# A minibinder against the helical surface of FlgB

The surface that this binder covers on FlgB, a flagellar basal body rod protein from Rhodobacterales, is largely helical. It brings together the target's N-terminal segment, a short stretch from the middle of the chain and a long run of the C-terminal helix, mixing aliphatic side chains with serines and threonines.

Target sequence: MKNLTILNTASAMVAHANERHGVIARNIAHADTPGYRTQDLKDFTDSYREMTSSGLRATRDDHAFGAHRGLDLSVQTVLDTPVAPNGNSVSLEHEMIRMAENRHQHELALSVYKTSMSILRTSLGR

Starting binder sequence: SRAERLFPDFKKLQNTFKQLGMPIPKEVIEEALSNFRSIVPDEAKTNPSVQEQVRFFEELIAAH

Backbone model:
Amino acid sequence: MKNLTILNTASAMVAHANERHGVIARNIAHADTPGYRTQDLKDFTDSYREMTSSGLRATRDDHAFGAHRGLDLSVQTVLDTPVAPNGNSVSLEHEMIRMAENRHQHELALSVYKTSMSILRTSLGR
Amino acid sequence: SRAERLFPDFKKLQNTFKQLGMPIPKEVIEEALSNFRSIVPDEAKTNPSVQEQVRFFEELIAAH
Repeated sequence: MKNLTILNTASAMVAHANERHGVIARNIAHADTPGYRTQDLKDFTDSYREMTSSGLRATRDDHAFGAHRGLDLSVQTVLDTPVAPNGNSVSLEHEMIRMAENRHQHELALSVYKTSMSILRTSLGR
Repeated sequence: SRAERLFPDFKKLQNTFKQLGMPIPKEVIEEALSNFRSIVPDEAKTNPSVQEQVRFFEELIAAH
């Protein structure tokens, strides 16, 4: 049975970009919240390598649609941002840049997914 | 042929990872080579074009 690693990687990339979008949107919504510290996701490459290297990550035999369920989408406080006197560290300018960058990454992840599906169909199709 | 369609799709995938600023995971390259070999008929395995495409995958894997 052939491994579906290509499709699993594509699904994980889309899932990561989707979750990151939500985190950035939450940062923006709390730009004036005292004590709030801006957050981001763990880097995709690190999350994906940990998921695939464990061997015992909570993956299921169901395969393709569950492949990213073991992906670590943990939210982390961003450490290199200035903290305002009220304890808030959100910079709207930086968050807007991150949102644009993540939108582009999401578009590229969808392209990876589409191309991976084409490769899969070619490998299996008659 | 299926093999003729797979190679251009892999090249597109490679370009997209380049735009993302990350290397294709080695496991993805290995799976692509395995899939490529599985769809090439035995009589085509000595074809110079097929052999060149296999070497392309092998060189990428070796670079990791």

The binder has 64 residues and three helices. Its first helix lies along the target's C-terminal helix, the following loop approaches the target's Phe44 and Tyr48, and its second helix meets the target's N-terminal segment and Ser123. All structures and binding effects described here are computed, not measured. Each variant carries one or two substitutions in the binder and is compared with the parent sequence, the best design up to that point.

## The second helix and the loop beyond it

Following the substitution of Phe36 to Tyr, the binder is predicted to bind the target more strongly. Neither ring makes a steady contact with FlgB, so any effect of the added hydroxyl is presumably indirect. Elsewhere, the binder's Arg2 gains a hydrogen bond to the backbone of target Thr122 and its Asn35 gains one to target Asn3, while its Ser38 loses one to target Lys2. Tyr36 is carried forward.

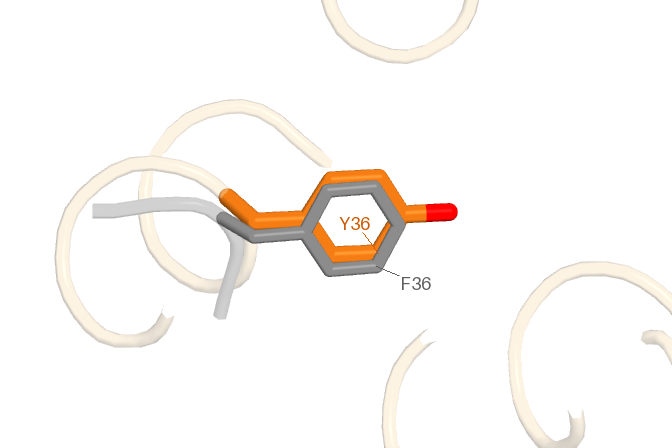
Phe36 to Tyr, with no target residue near enough to draw; close-ups show the old side chain in gray, the new in orange and target residues in blue. The close-ups each come from a single predicted structure, whose polar contacts are dashed; only those that persist from model to model count as bonds in the text.

With Val40 to Phe introduced, the computed affinity falls sharply. This loop position has no lasting contact with the target in either form. The binder's Arg2 loses its bond to target Thr122, but the first helix gains other contacts, so the interface does not readily explain the loss. The larger ring may disturb the binder's own fold, and Val40 stays.

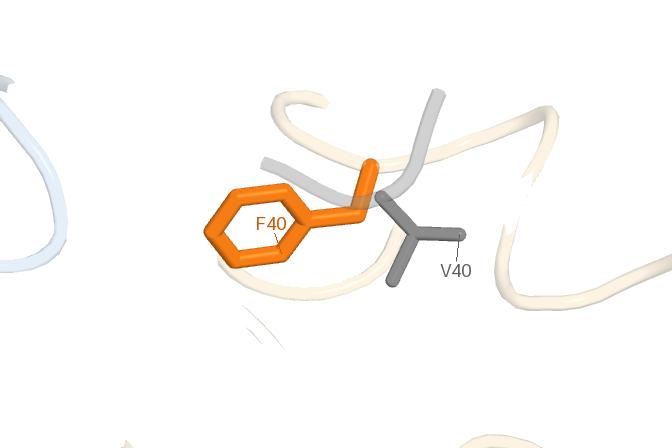
Val40 to Phe, with no target residue in range.

## The edge facing the target's N-terminus

Following Lys12 to Glu and Glu27 to Lys, the target is expected to be bound less well than by the parent sequence. Position 12 only grazes target Thr115 with either charge, while Lys27 lies closer against target Thr5 than the glutamate does. However, the binder's Glu31 loses hydrogen bonds to the backbone of target Leu4 and Ile6, and its Pro25 leaves target Tyr48. The charge reversals may unsettle this edge, and neither is kept.

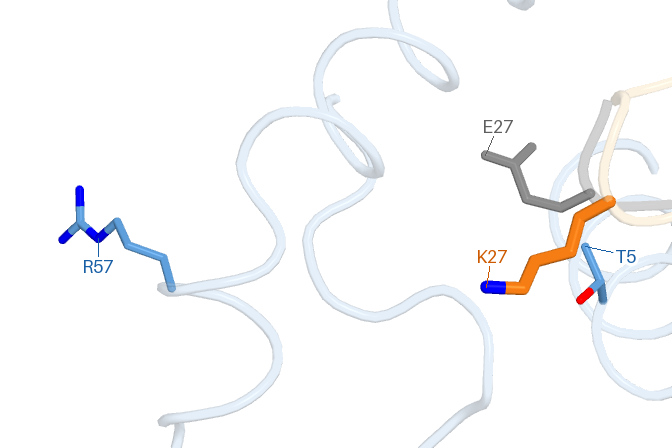
Glu27 to Lys, with target Thr5 and Arg57.

Here Leu13 to Phe and Glu31 to Asp greatly lower predicted binding, and the variant cannot be placed reliably on the target. In the parent sequence, Leu13 rests against target Val112 and Thr115, and Glu31 hydrogen-bonds to the target backbone from Asn3 to Ile6. A carboxylate suits the exposed amide groups at the start of a helix. Aspartate may fall short of them, or phenylalanine may crowd its site; the pair does not distinguish these possibilities.

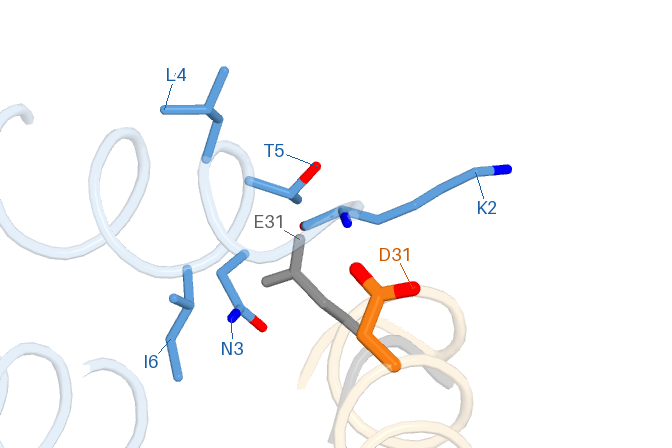
Glu31 to Asp, with target residues Lys2 to Ile6.

Following Glu31 to Thr alone, the binder is modelled as binding far more weakly, again without a trustworthy position on FlgB. This isolates the importance of position 31 in this parent sequence. Threonine is short, branched and uncharged, and probably cannot reproduce the glutamate's hold on the target backbone.

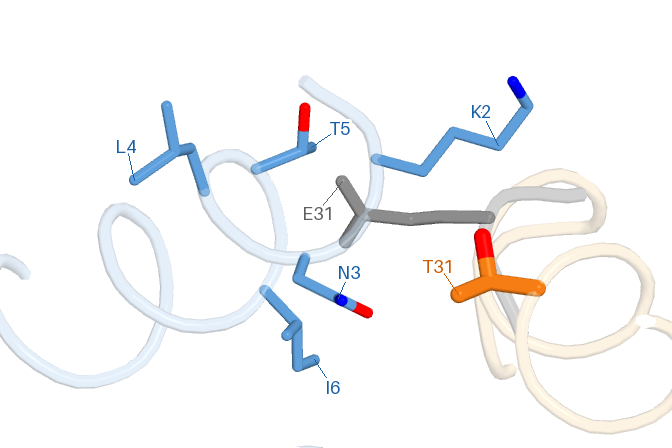
Glu31 to Thr, beside target residues Lys2 to Ile6.

With Arg2 to Met and Glu31 to Ile introduced, the predicted affinity drops steeply and no dependable complex emerges. Arg2 in the parent sequence bonds to the backbone of target Thr122 and Ser123, where a positive charge suits the carbonyls near a helix end. Both replacements are nonpolar, so the variant removes polar anchors at two sites, and their separate costs are unknown.

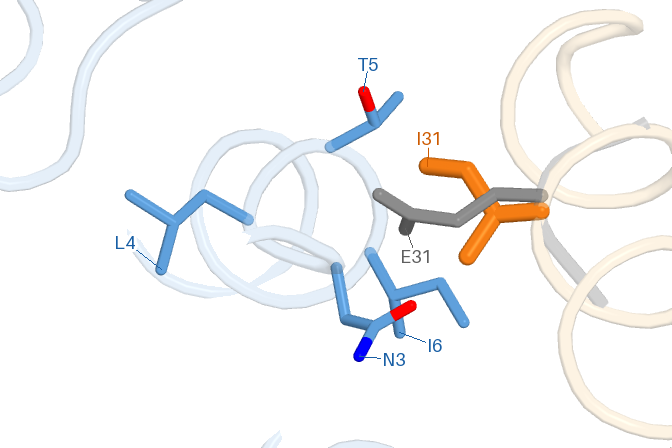
Glu31 to Ile, laid onto the earlier design's pose, with target residues Asn3 to Ile6.

Following Glu31 to Ser and Asn35 to His, the target is predicted to be bound about as well as by the parent sequence. Ser31 gives up the glutamate's hydrogen bonds but forms one to the backbone of target Lys2 and still touches Ile6. His35 keeps the asparagine's bond to target Asn3, adds one to Ser123 and reaches Leu120. Glutamate is therefore replaceable in this setting, perhaps because the pair supplies another polar network. Without a gain, the parent sequence stands.

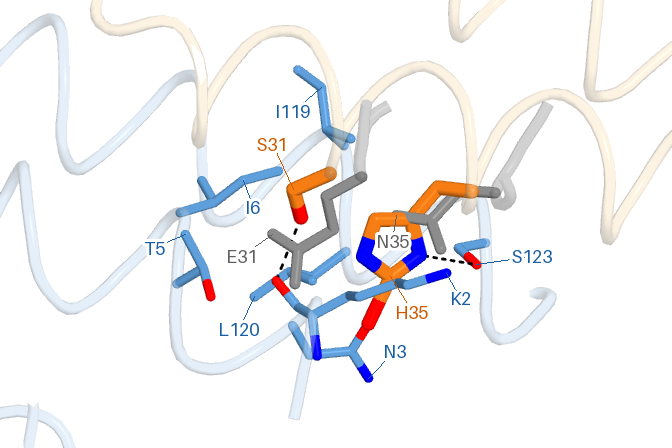
Glu31 to Ser and Asn35 to His, among target Lys2, Asn3, Thr5, Ile6, Ile119, Leu120 and Ser123.

## The first two helices and their connecting loop

Here Asp9 to Glu and Asn35 to Ile raise predicted binding. Glu9, like the aspartate, hydrogen-bonds to target Ser118 and lies against Ile119. Ile35 stays against target Ser123 but cannot keep the bond to Asn3. Elsewhere, the binder's Glu27 gains a bond to target Tyr48 and its Leu20 meets target Gln105, while some other contacts lapse. Both new residues favor helices more than the old ones, which may help, although neither can be credited alone. Both enter the parent sequence.

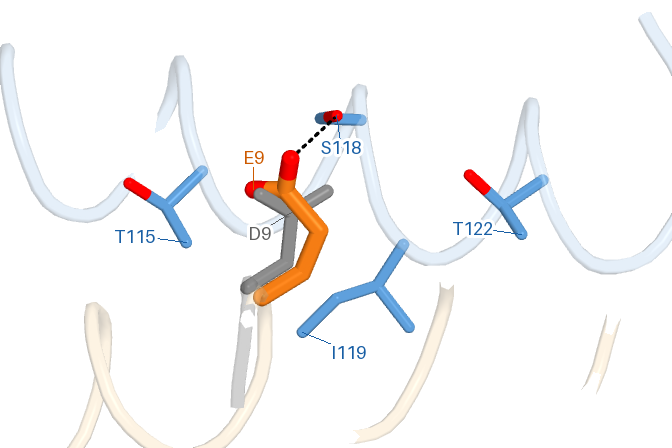
Asp9 to Glu, with target Thr115, Ser118, Ile119 and Thr122.

Following Met22 to Gly and Pro23 to Ala, the binder is expected to bind more strongly. Met22 rests against target Phe44, whereas Gly22 only brushes Thr45. Ala23 comes lightly against target Met13, Phe44, Thr45 and Gln105, where the proline has no steady contact. In the first helix, Leu6 now meets target Thr122 and Phe10 meets target Ile119, although Glu9 loses its bond to target Ser118. A smaller, more flexible loop may let the binder settle differently. The pair is carried forward.

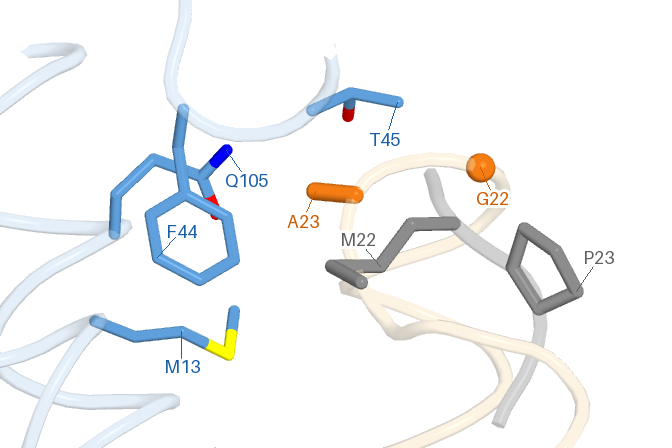
Met22 to Gly and Pro23 to Ala, near target Met13, Phe44, Thr45 and Gln105.

With Lys11 to Arg and Thr16 to Leu introduced, the modelled affinity holds roughly steady. Position 11 makes no steady target contact with either basic side chain. Thr16 touches target Leu108 and Val112 and hydrogen-bonds to Ser111; Leu16 trades that bond for nonpolar contact with Ser111 and remains against Val112. The parent sequence is unchanged.

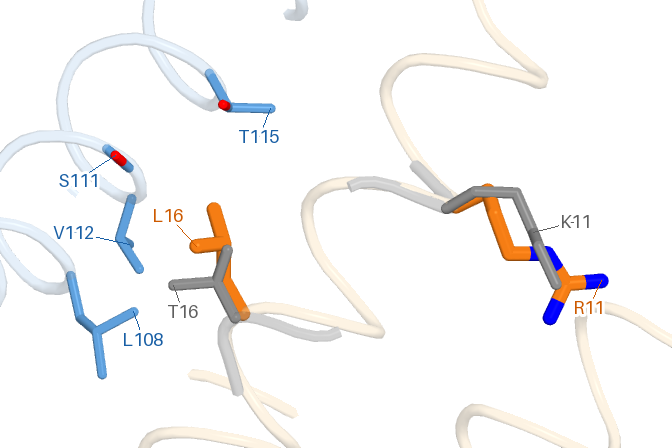
Thr16 to Leu and Lys11 to Arg, with target Leu108, Ser111, Val112 and Thr115.

Following Lys12 to Gln and Gly22 to Leu, the target is predicted to be bound less well than by the parent sequence. Both new residues make fuller contact: Gln12 with target Thr115, and Leu22 with target Phe44, Thr45 and Tyr48. Yet the binder's Phe10 leaves target Ile119 and its Thr16 loses the bond to target Ser111. Bulk at position 22 may shift the first helix, consistent with the earlier gain when methionine was removed, though Gln12 could also contribute. Neither is kept.

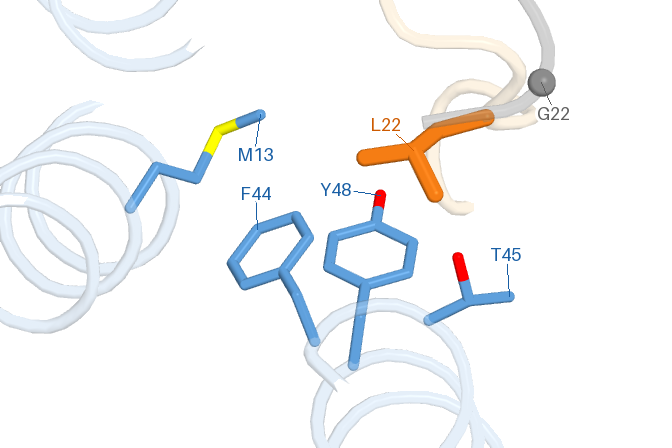
Gly22 to Leu, with target Met13, Phe44, Thr45 and Tyr48.

Here Thr16 to Leu, on its own, keeps predicted binding about level. Leucine touches target Leu108, Ser111 and Val112, and nothing changes elsewhere. Its larger nonpolar surface apparently offsets the lost hydrogen bond, as might be expected where a serine sits among aliphatic residues. Thr16 remains.

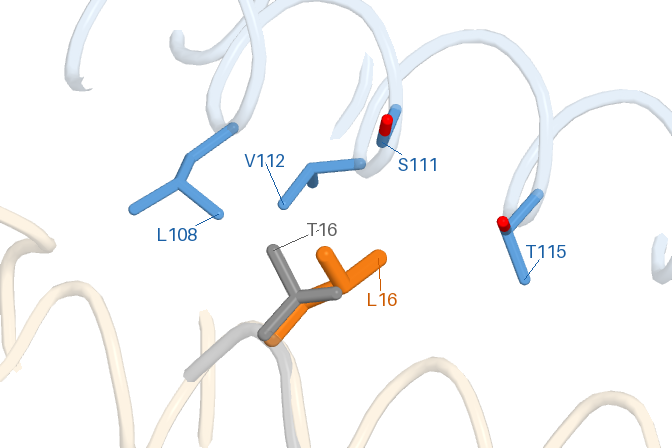
Thr16 to Leu, against target Leu108, Ser111, Val112 and Thr115.

Following Arg5 to Thr together with Thr16 to Leu, the binder is computed to bind about as strongly as before. Leu16 makes the same exchange at target Ser111, and position 5 merely skims target Thr122 in either form. The charge of Arg5 thus seems to contribute little. The variant is not adopted.

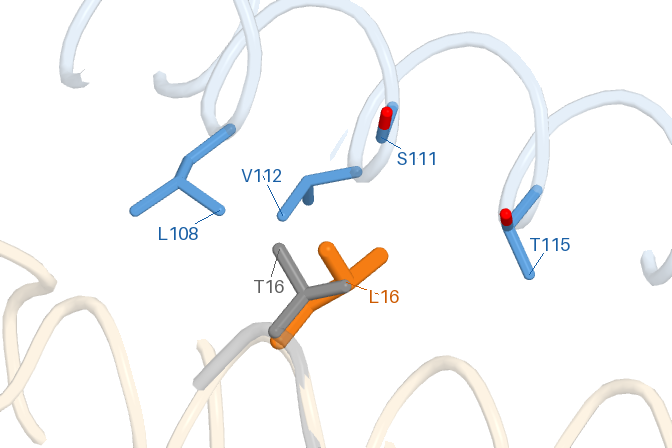
Thr16 to Leu in the variant with Thr5, beside target Leu108, Ser111, Val112 and Thr115.

## Other positions in the first and third helices

With Lys11 to Arg introduced alone, the predicted affinity stays much the same. The substitution conserves charge at a position with no steady hold on FlgB and alters no other contact. Lys11 is retained.

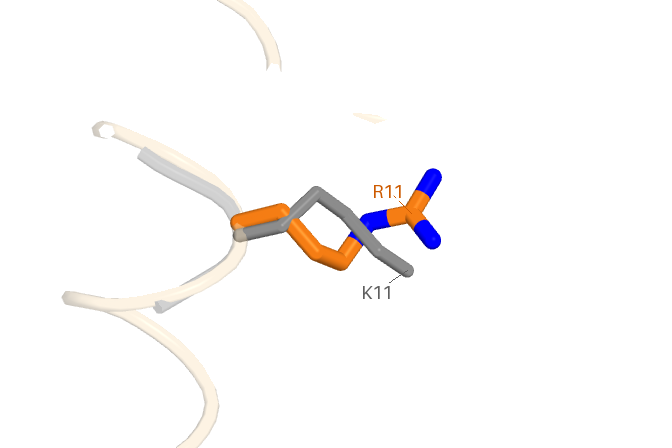
Lys11 to Arg, with no target residue close enough to show.

Following Phe56 to Glu and Glu58 to Lys, the target is expected to be bound about as well as by the parent sequence. Both positions lie in the third helix and make no steady target contact before or after. The binder's Glu9 regains its bond to target Ser118, and its Arg2 fits less closely against target Thr122 and Ser123, with no evident net effect. The parent sequence stands.

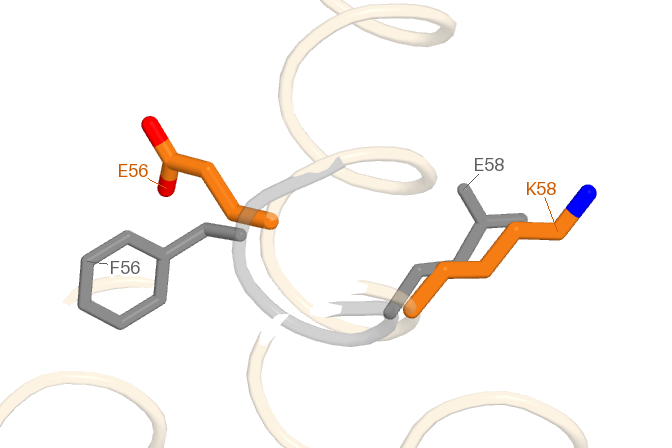
Phe56 to Glu and Glu58 to Lys, with no target residue nearby.

Here Ser49 to Asp and Val54 to Asn leave modelled binding essentially unchanged. These third-helix positions also stay clear of the target, which probably explains why added charge and polarity are tolerated. Neither substitution is carried forward.

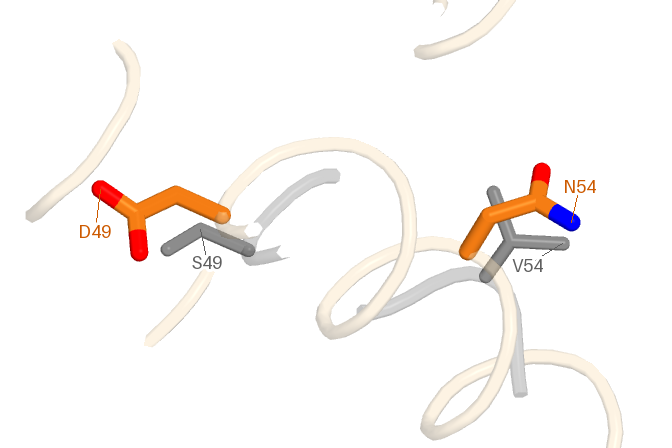
Ser49 to Asp and Val54 to Asn, with no target residue within drawing range.

## The inner face of the first helix

Following Glu9 to Met and Phe17 to Arg, the binder is predicted to bind far more weakly, and its placement becomes uncertain. In the parent sequence, Glu9 lies against target Ile119 and Phe17 against target Val112. Putting a charge into the latter nonpolar contact is a plausible cause, but Met9 is not tested separately. Both substitutions are discarded.

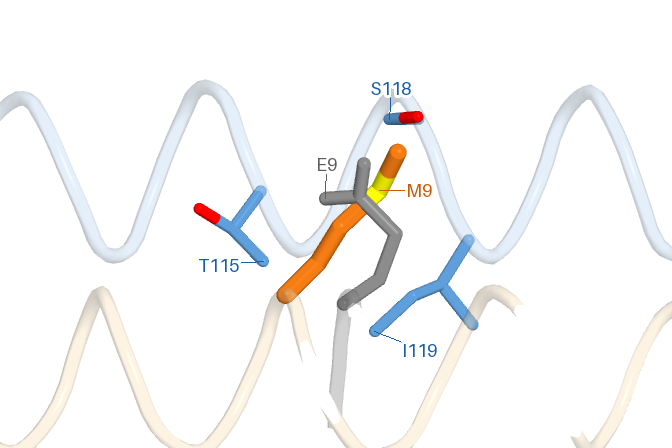
Glu9 to Met, laid onto the earlier design's pose, with target Thr115, Ser118 and Ile119.

With Leu6 to Lys and Phe10 to Leu introduced, the computed affinity falls a long way. Lys6 gains a hydrogen bond to target Thr122 but loses the leucine's contact with Ile119, which Leu10 scarcely reaches. The binder's Arg2 also lets go of target Ser123. New polar contacts apparently cannot make up for uncovering the target's isoleucine, and the parent sequence is retained.

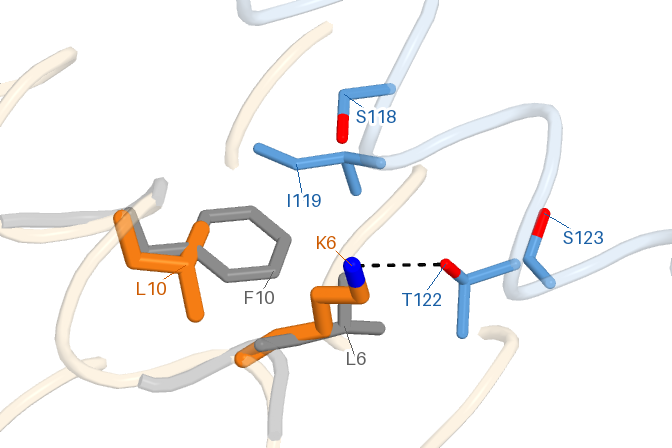
Leu6 to Lys and Phe10 to Leu, with target Ser118, Ile119, Thr122 and Ser123.

Following Leu20 to Val and Ala23 to Val, the target is predicted to be bound much less well than by the parent sequence. Val20 still touches target Met13 and Leu108, but Val23 loses the alanine's light contacts. Further along, the binder's Leu6 leaves target Thr122 and its Phe10 leaves target Ile119. The branched valines may distort the helix end and loop, although the loss cannot be assigned to either one. Neither is kept.

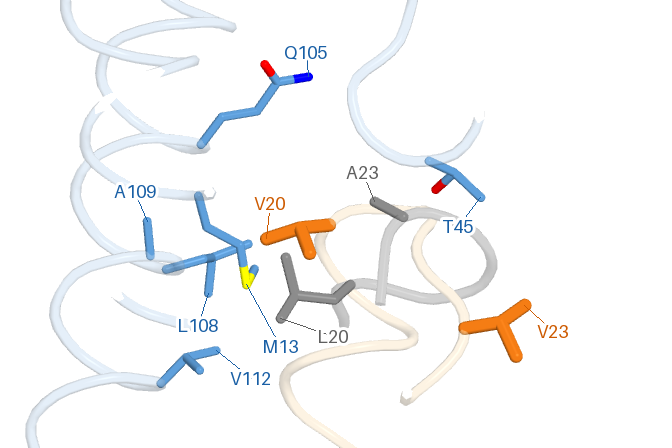
Leu20 to Val and Ala23 to Val, with target Met13, Thr45, Gln105, Leu108, Ala109 and Val112.

## The complete interface

The best design overall combines Phe36 to Tyr, Asp9 to Glu, Asn35 to Ile, Met22 to Gly and Pro23 to Ala. It is predicted to bind far better than the starting binder, with a confidently modelled interface.

Final binder sequence: SRAERLFPEFKKLQNTFKQLGGAIPKEVIEEALSIYRSIVPDEAKTNPSVQEQVRFFEELIAAH

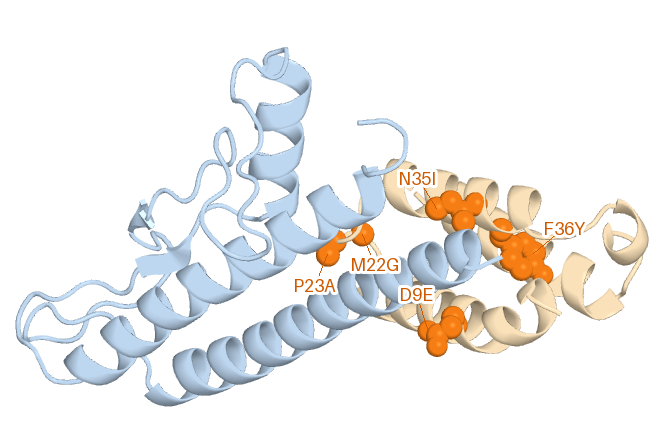
The final complex, with the target in pale blue, the binder in pale orange and side chains that differ from the start as orange spheres.

The predictions favor a nonpolar face along the binder's first helix: Leu6 and Phe10 over target Ile119, Leu13 and Phe17 over target Val112, and Leu20 between target Met13 and Leu108. Variants that charge or resize these residues are predicted to bind much worse, though each carries a second substitution. The binder's Ile24, Pro25 and Val28 extend this face across target Met13, Tyr48, Thr9 and Ile6.

Around that face, the predictions favor side chains that hydrogen-bond to the target's backbone. The binder's Arg2 does so at target Thr122 and Ser123, and its Glu31 at target Thr5 and Ile6. Ser31 with His35 is a comparable alternative, whereas Thr31 alone and the variants containing Asp31 or Ile31 fare poorly. Small loop residues, Gly22 with Ala23, are favored as a pair, as are Glu9 with Ile35. Position 16 accepts threonine or leucine, and the substitutions tried at positions 5 and 11 and in the third helix make little difference.

The predictions argue against adding bulk to the loop merely to gain contacts, giving up nonpolar cover for a hydrogen bond near target Ile119, and assuming that positions off the interface are free to vary. Tyr36 is favored and Phe40 strongly disfavored, although neither makes steady contact with FlgB.